# Editing a nanobody against a nuclear transport factor 2 family protein

An isoleucine on one of the target's helices lies at the heart of this site, with all three of the starting nanobody's binding loops (CDRs) gathered around it. The target is a nuclear transport factor 2 family protein from Rhabdothermincola, possibly a single domain of it. Every structure and outcome here is a model's prediction, untested by experiment.

Target: MSGPDALARRAAQRYVDAVNDADGERLLALFDEHATLLHPTGRYEGHASIRRFYEEIVFAGRARLRPGRLVAEDRTAMLEFFATSPLADADAAPLRTLDVFTVDGNGAITELVVYYL

Starting binder: QVQLQESGGGLVQTGGSLRLSCKASGRTSSLIYMAWSRQAPGKQREFVASINMIFGITYYSGSVKGRFTVSRDNAKETVYLQMNDLKPEDSAVYYCAATTGIGGRENVEDYDYWGRGTQVTVSS

Folding the sequences together gives this model.
Amino acid sequence: MSGPDALARRAAQRYVDAVNDADGERLLALFDEHATLLHPTGRYEGHASIRRFYEEIVFAGRARLRPGRLVAEDRTAMLEFFATSPLADADAAPLRTLDVFTVDGNGAITELVVYYL
Amino acid sequence: QVQLQESGGGLVQTGGSLRLSCKASGRTSSLIYMAWSRQAPGKQREFVASINMIFGITYYSGSVKGRFTVSRDNAKETVYLQMNDLKPEDSAVYYCAATTGIGGRENVEDYDYWGRGTQVTVSS
């Protein structure tokens, strides 16, 4: 399948891979320079703000993403996942999220919205 | 706009245990860290423990590591400090703190919201 939904689906897949590989350069390269991350903890605009969020929270936390359902249409992909950390206490509940990716015509993420479930 | 309320302080014998609670109200989903600090008379306020509210990752000062455990409820509105094997030097006012800033963790200067504290006194 070719077209804008394939671009969005691939961006979501590459996002999960980059986070699980703890590869900050590869992760940031997925985002447009002026992309926005809308997370329950705040709004992070542009590469500098997004980099700091992933470095200080996600990579410092050694996050591990287990993907679930991925649905893509047009330039939007919606991905369910559980996020855990090997650094968390044994009784810490996993974080369940729905991530909504919006991509441009080149497949770059222009907006990522994170919802807690 | 987060308000913090500590509870659970009191008098306990050396070697005993106490569990402190800190209830957060307001925009609690925006919190990145919640933390415990303490201040003994004539001493500077010092970091005790914190928890990353996103993943549940915990951080401890060296003086309490192995004896204290910070945790949270599933609703992410209450953070606990389980204090075991208490010693007289643990006597202090314990403060709850919270931040929406990325730079929390162990840095007490990065915390924006503070409770009024709860007294813990450890006797011989």

Residues are numbered sequentially along each chain, not by an antibody scheme. Each step makes one edit to the current lead, the best design so far.

## 1. T100L

Problem: The binder's T100, in CDR3, only brushes target T41. In the model, does T100L tighten or loosen the complex?

Solution: It loosens the complex, so the starting design stays. Leucine still only brushes T41, although binder S30 gains a hydrogen bond to the backbone of target P40. The larger, greasier side chain apparently finds nothing to bury itself against.

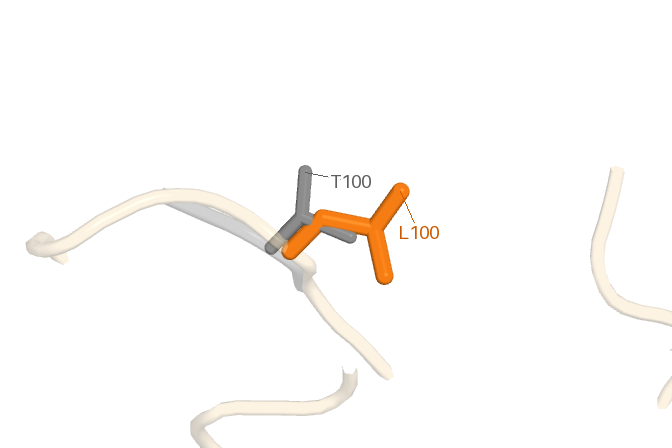
T100L with no target residue near enough to draw, in close-up colours of gray for the old side chain, orange for the new and blue for the target. Only one of the repeated predictions is pictured each time, with dashes for its possible hydrogen bonds; only those that persist from model to model count as bonds in the text.

## 2. G103D

Problem: The binder's G103, in CDR3, grazes target R52. Could G103D boost predicted affinity?

Solution: Yes, it likely does, and this becomes the current lead. D103 forms a salt bridge with R52. Glycine has no side chain to offer, so pairing a carboxylate with the positive arginine probably explains the gain.

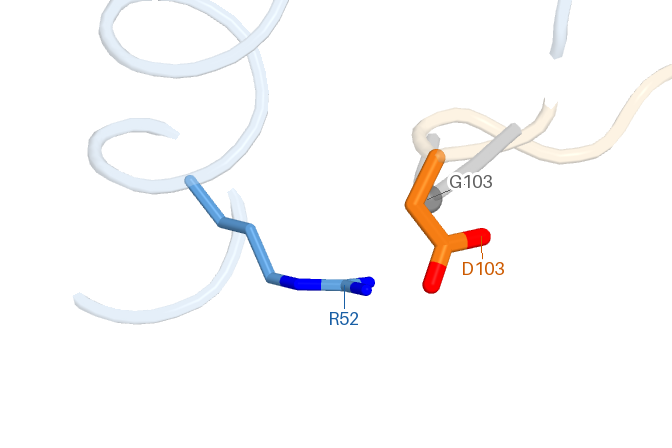
G103D beside target R52.

## 3. I32V

Problem: The binder's I32, in CDR1, rests against target T41. Does I32V weaken or strengthen modelled binding?

Solution: It strengthens it, and the edit joins G103D in the current lead. Valine keeps the T41 contact, while binder I102 gains packing against target F53. Trimming one carbon may let the neighbouring loop settle more closely.

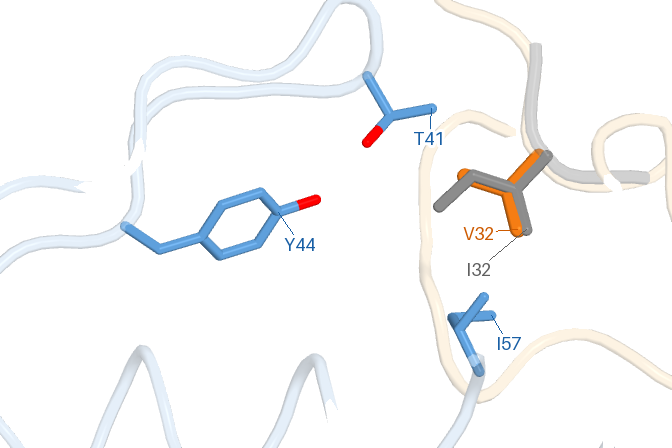
I32V with target T41, Y44 and I57.

## 4. Y33P

Problem: In the current lead, CDR1 residue Y33 lightly touches target I57. Is predicted binding gained or reduced with Y33P?

Solution: It is sharply reduced, and the edit is dropped. The model cannot place the binder reliably. Losing so light a contact hardly explains this; proline, which restricts the backbone and lacks an amide hydrogen, may distort the end of the loop.

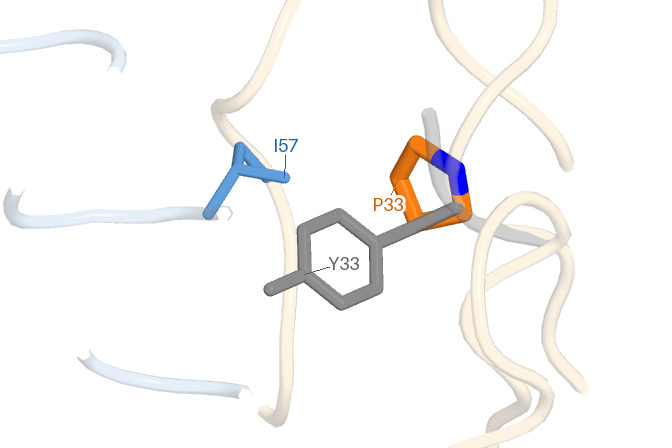
Y33P near target I57.

## 5. I57Q

Problem: The binder has its own I57, in CDR2, lying against target G61, S85, L87 and A88. Does the model suggest that I57Q favours binding or disfavours it?

Solution: Neither, it seems, so isoleucine stays. Glutamine retains only the L87 contact, and binder F55 trades target S85 for V58. This position may be exposed enough to tolerate a polar side chain.

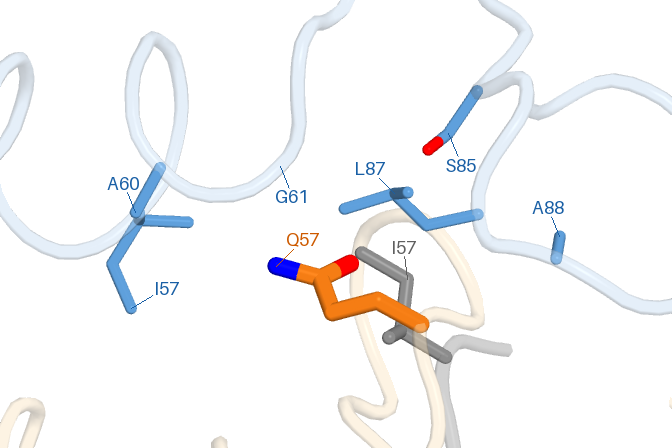
Binder edit I57Q with target I57, A60, G61, S85, L87 and A88.

## 6. S30L

Problem: The binder's S30, in CDR1, skims target P40 and T41. Does S30L tighten or loosen the modelled complex?

Solution: It loosens it greatly and is discarded. No dependable pose emerges, so there are no new contacts to read. One possibility is that leucine is too bulky for the space beside this target loop.

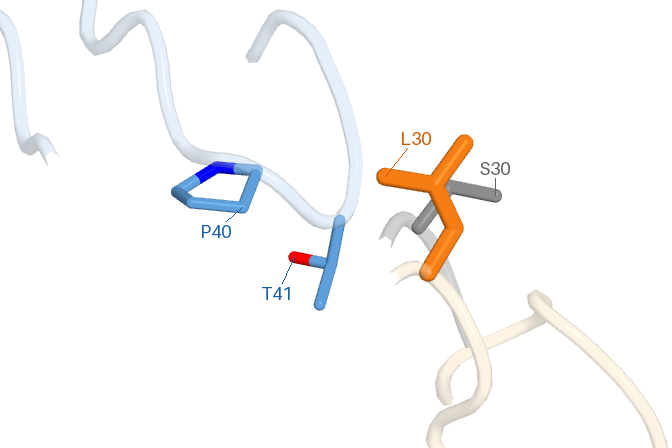
S30L beside target P40 and T41.

## 7. S30A

Problem: Could S30A, at the same light contact with target P40 and T41, raise predicted affinity?

Solution: No, it likely stays level, and the current lead stands. Alanine skims the same residues, and binder T58 gains a hydrogen bond to target D89. The serine hydroxyl looks dispensable, provided the side chain stays small.

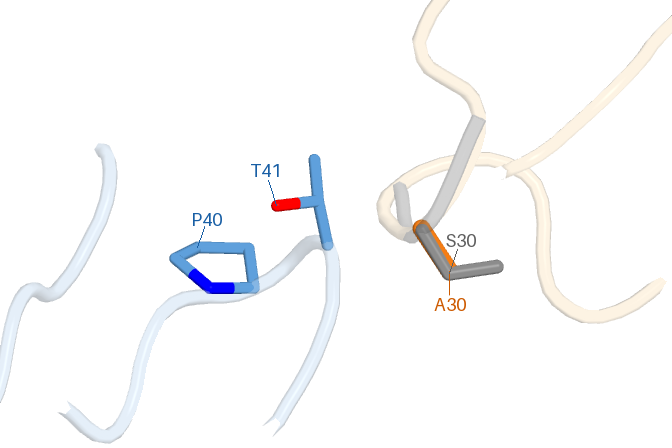
S30A beside target P40 and T41.

## 8. I102T

Problem: The binder's I102, in CDR3, nestles among target Y44, R52, F53, E56 and I57. Does I102T weaken or strengthen predicted binding?

Solution: Neither; it holds steady, and the edit is not kept. Threonine packs only against E56 and I57 but hydrogen-bonds to E56, and binder S29 now meets target Y116. The binder loses its D103 salt bridge to R52 and a hydrogen bond from its R105 to the E56 backbone. Gains and losses plausibly cancel.

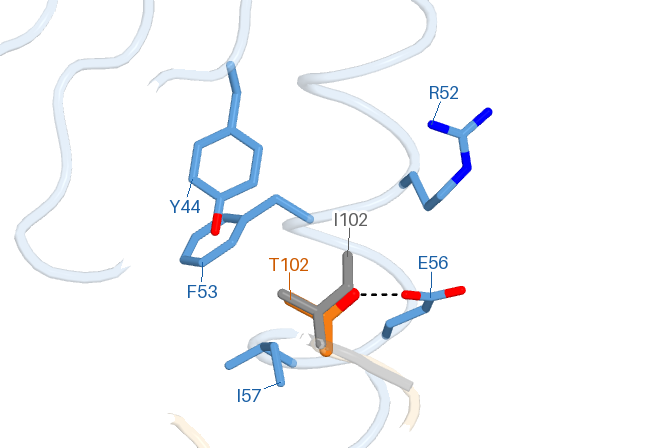
I102T among target Y44, R52, F53, E56 and I57.

## 9. S30E

Problem: The binder's S30 still just reaches target P40 and T41. Is computed binding gained or reduced with S30E?

Solution: It is reduced, so serine stays. Glutamate makes the same faint contacts, and the bridge from binder D103 to target R52 disappears. As with leucine, a larger side chain may fit poorly here, perhaps nudging the binder out of position.

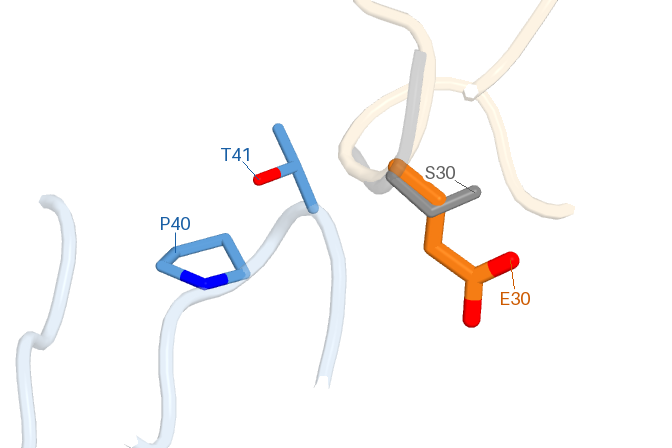
S30E beside target P40 and T41.

## 10. D103P

Problem: The binder's D103 forms the salt bridge with target R52. In the prediction, does D103P favour binding or disfavour it?

Solution: It strongly disfavours it, and aspartate stays. The binder's placement becomes uncertain. Proline removes the charge, but the uncharged glycine allowed a pose, so strain on the CDR3 backbone probably contributes too.

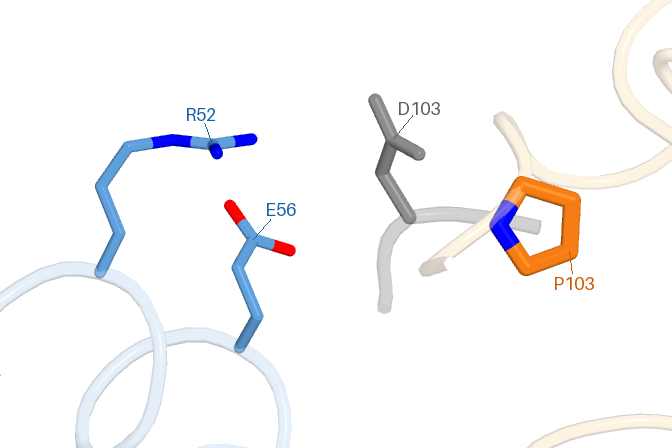
D103P, with the variant laid onto the earlier design's pose, near target R52 and E56.

## 11. T100N

Problem: The binder's T100 remains in glancing contact with target T41. In the model, does T100N tighten or loosen the complex?

Solution: Neither; the complex is about as tight as before, so threonine stays. Asparagine is just as loosely in touch with T41. Set beside leucine's result, this suggests a position that suits modest polar side chains.

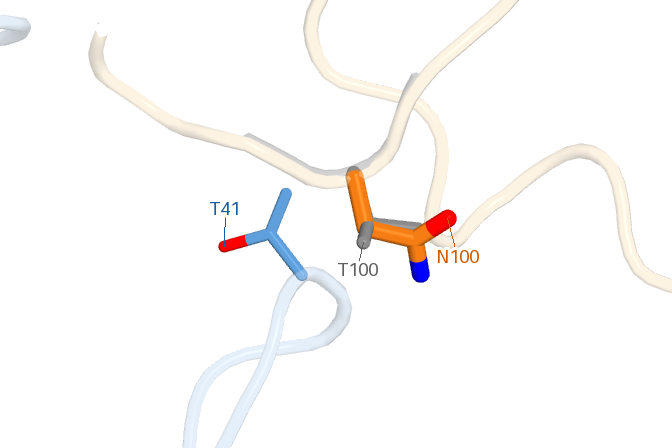
T100N near target T41.

## 12. I102E

Problem: The binder's I102 fills the patch formed by target Y44, R52, F53, E56 and I57. Could I102E improve predicted affinity?

Solution: No, it likely cuts it severely, and the edit is rejected. Glutamate touches E56 and I57 but loses Y44, R52 and F53. Neutral threonine gives up the same packing without an overall cost, so the likely culprit is a negative charge partly buried beside E56.

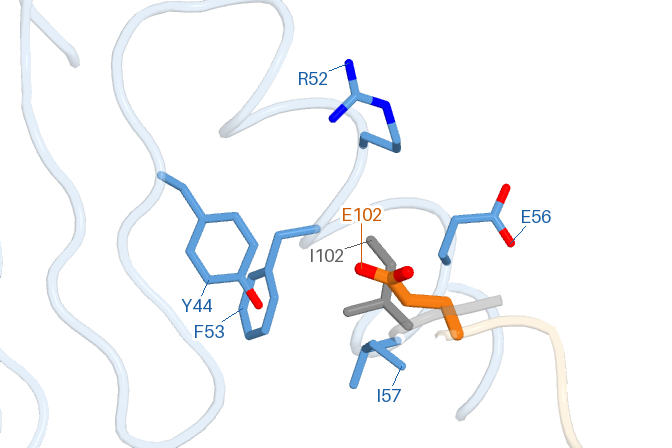
I102E among target Y44, R52, F53, E56 and I57.

## 13. F55I

Problem: The binder's F55, in CDR2, presses against target I57, A63, A83 and S85. Does F55I weaken or strengthen modelled binding?

Solution: It weakens it greatly, so phenylalanine stays. The model settles on no trustworthy arrangement. Isoleucine is also hydrophobic, which suggests that this spot needs the reach or flat shape of the ring.

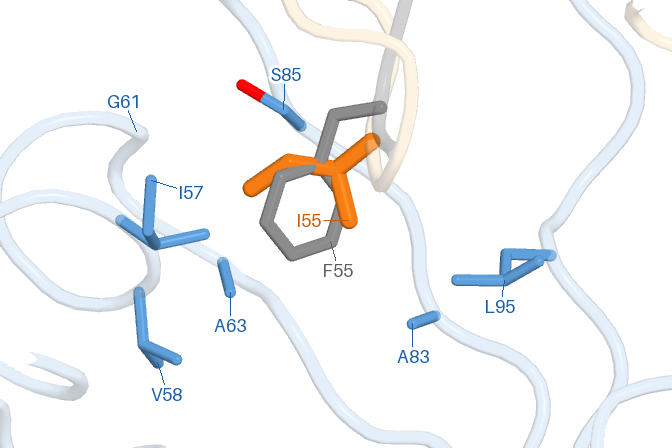
F55I with target I57, V58, G61, A63, A83, S85 and L95.

## 14. F55G

Problem: F55G removes the binder side chain that meets target I57, A63, A83 and S85. Is predicted binding gained or reduced?

Solution: It is heavily reduced, and the current lead holds. The binder adopts a different pose, with G55 only faintly touching target V16, D17 and P67. Together with the isoleucine result, this implies that the ring anchors the binder at its site.

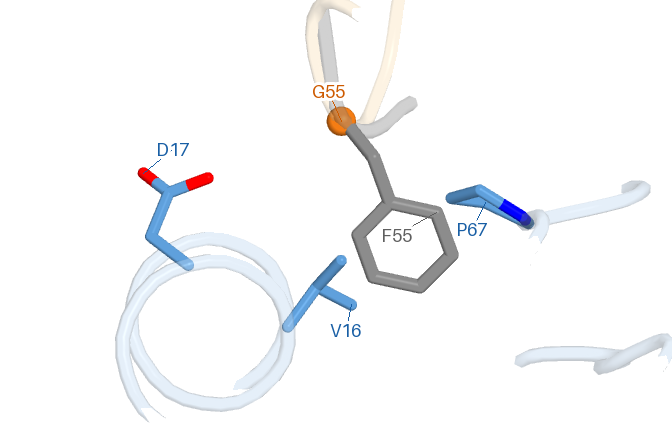
F55G, with the old binder laid onto the new pose, near target V16, D17 and P67.

## 15. I102L

Problem: The binder's I102 sits against target Y44, R52, F53, E56 and I57. Does the model find that I102L favours binding or disfavours it?

Solution: It favours it, and the edit enters the current lead. Leucine contacts the same residues; meanwhile binder S29 gains target Y116, and binder I57 loses target G61. The contacts do not settle why, but leucine branches farther from the backbone and may fit better, while keeping the packing that threonine and glutamate lose.

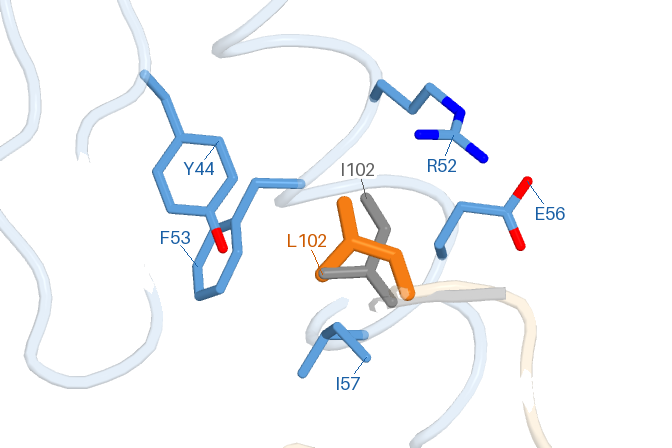
I102L among target Y44, R52, F53, E56 and I57.

## 16. R105Y

Problem: The binder's R105, in CDR3, is in slight contact with target E56 and A60. Does R105Y tighten or loosen the modelled complex?

Solution: Neither; it is essentially unchanged, and arginine stays. Tyrosine makes no lasting contact with the target. Despite lying near the negative E56, the arginine seems to contribute little.

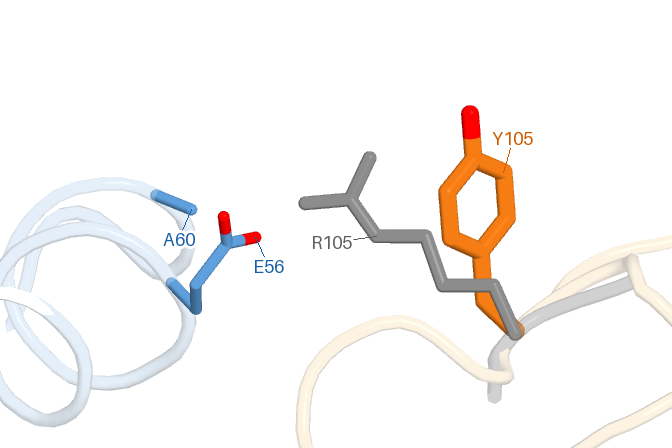
R105Y near target E56 and A60.

## What this target wants from a binder

The best design carries G103D, I32V and I102L. It is predicted to bind far better than the start, with a confidently modelled interface.

Final binder: QVQLQESGGGLVQTGGSLRLSCKASGRTSSLVYMAWSRQAPGKQREFVASINMIFGITYYSGSVKGRFTVSRDNAKETVYLQMNDLKPEDSAVYYCAATTGLDGRENVEDYDYWGRGTQVTVSS

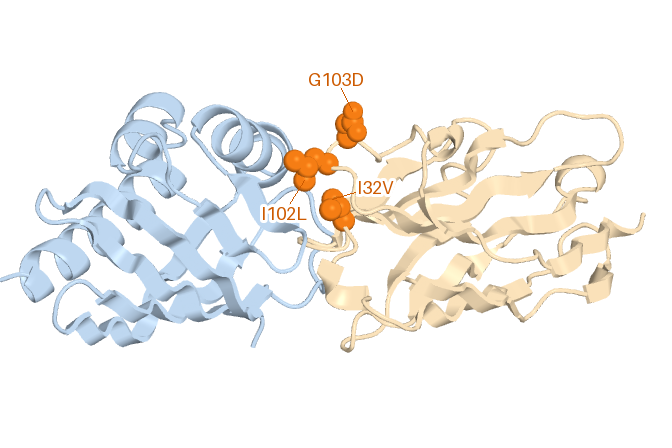
The whole final complex, with the target pale blue, the binder pale orange and the side chains that differ from the start as orange spheres.

The predictions favour hydrophobic side chains on either side of target I57. At binder position 55 they favour phenylalanine, which in the final design contacts target I57, A63, A83, T84 and S85. At binder position 102 they favour leucine, lying against target Y44, R52, F53, E56 and I57, with aspartate next door at 103 to pair with R52.

Around this core, the model prefers valine to isoleucine at binder position 32, against target T41. Binder I54 spans target T41 and I57, and binder S29 meets target Y116, though neither is varied here. Binder I57 lies along target S85, L87 and A88 but tolerates glutamine, just as position 105 tolerates tyrosine. Binder position 30 does best with something small, and 100 with something modest and polar.

The predictions argue against replacing the binder's F55 ring with a smaller side chain, placing a negative charge at 102, adding bulk at 30, using leucine at 100, or putting proline at 33 or 103.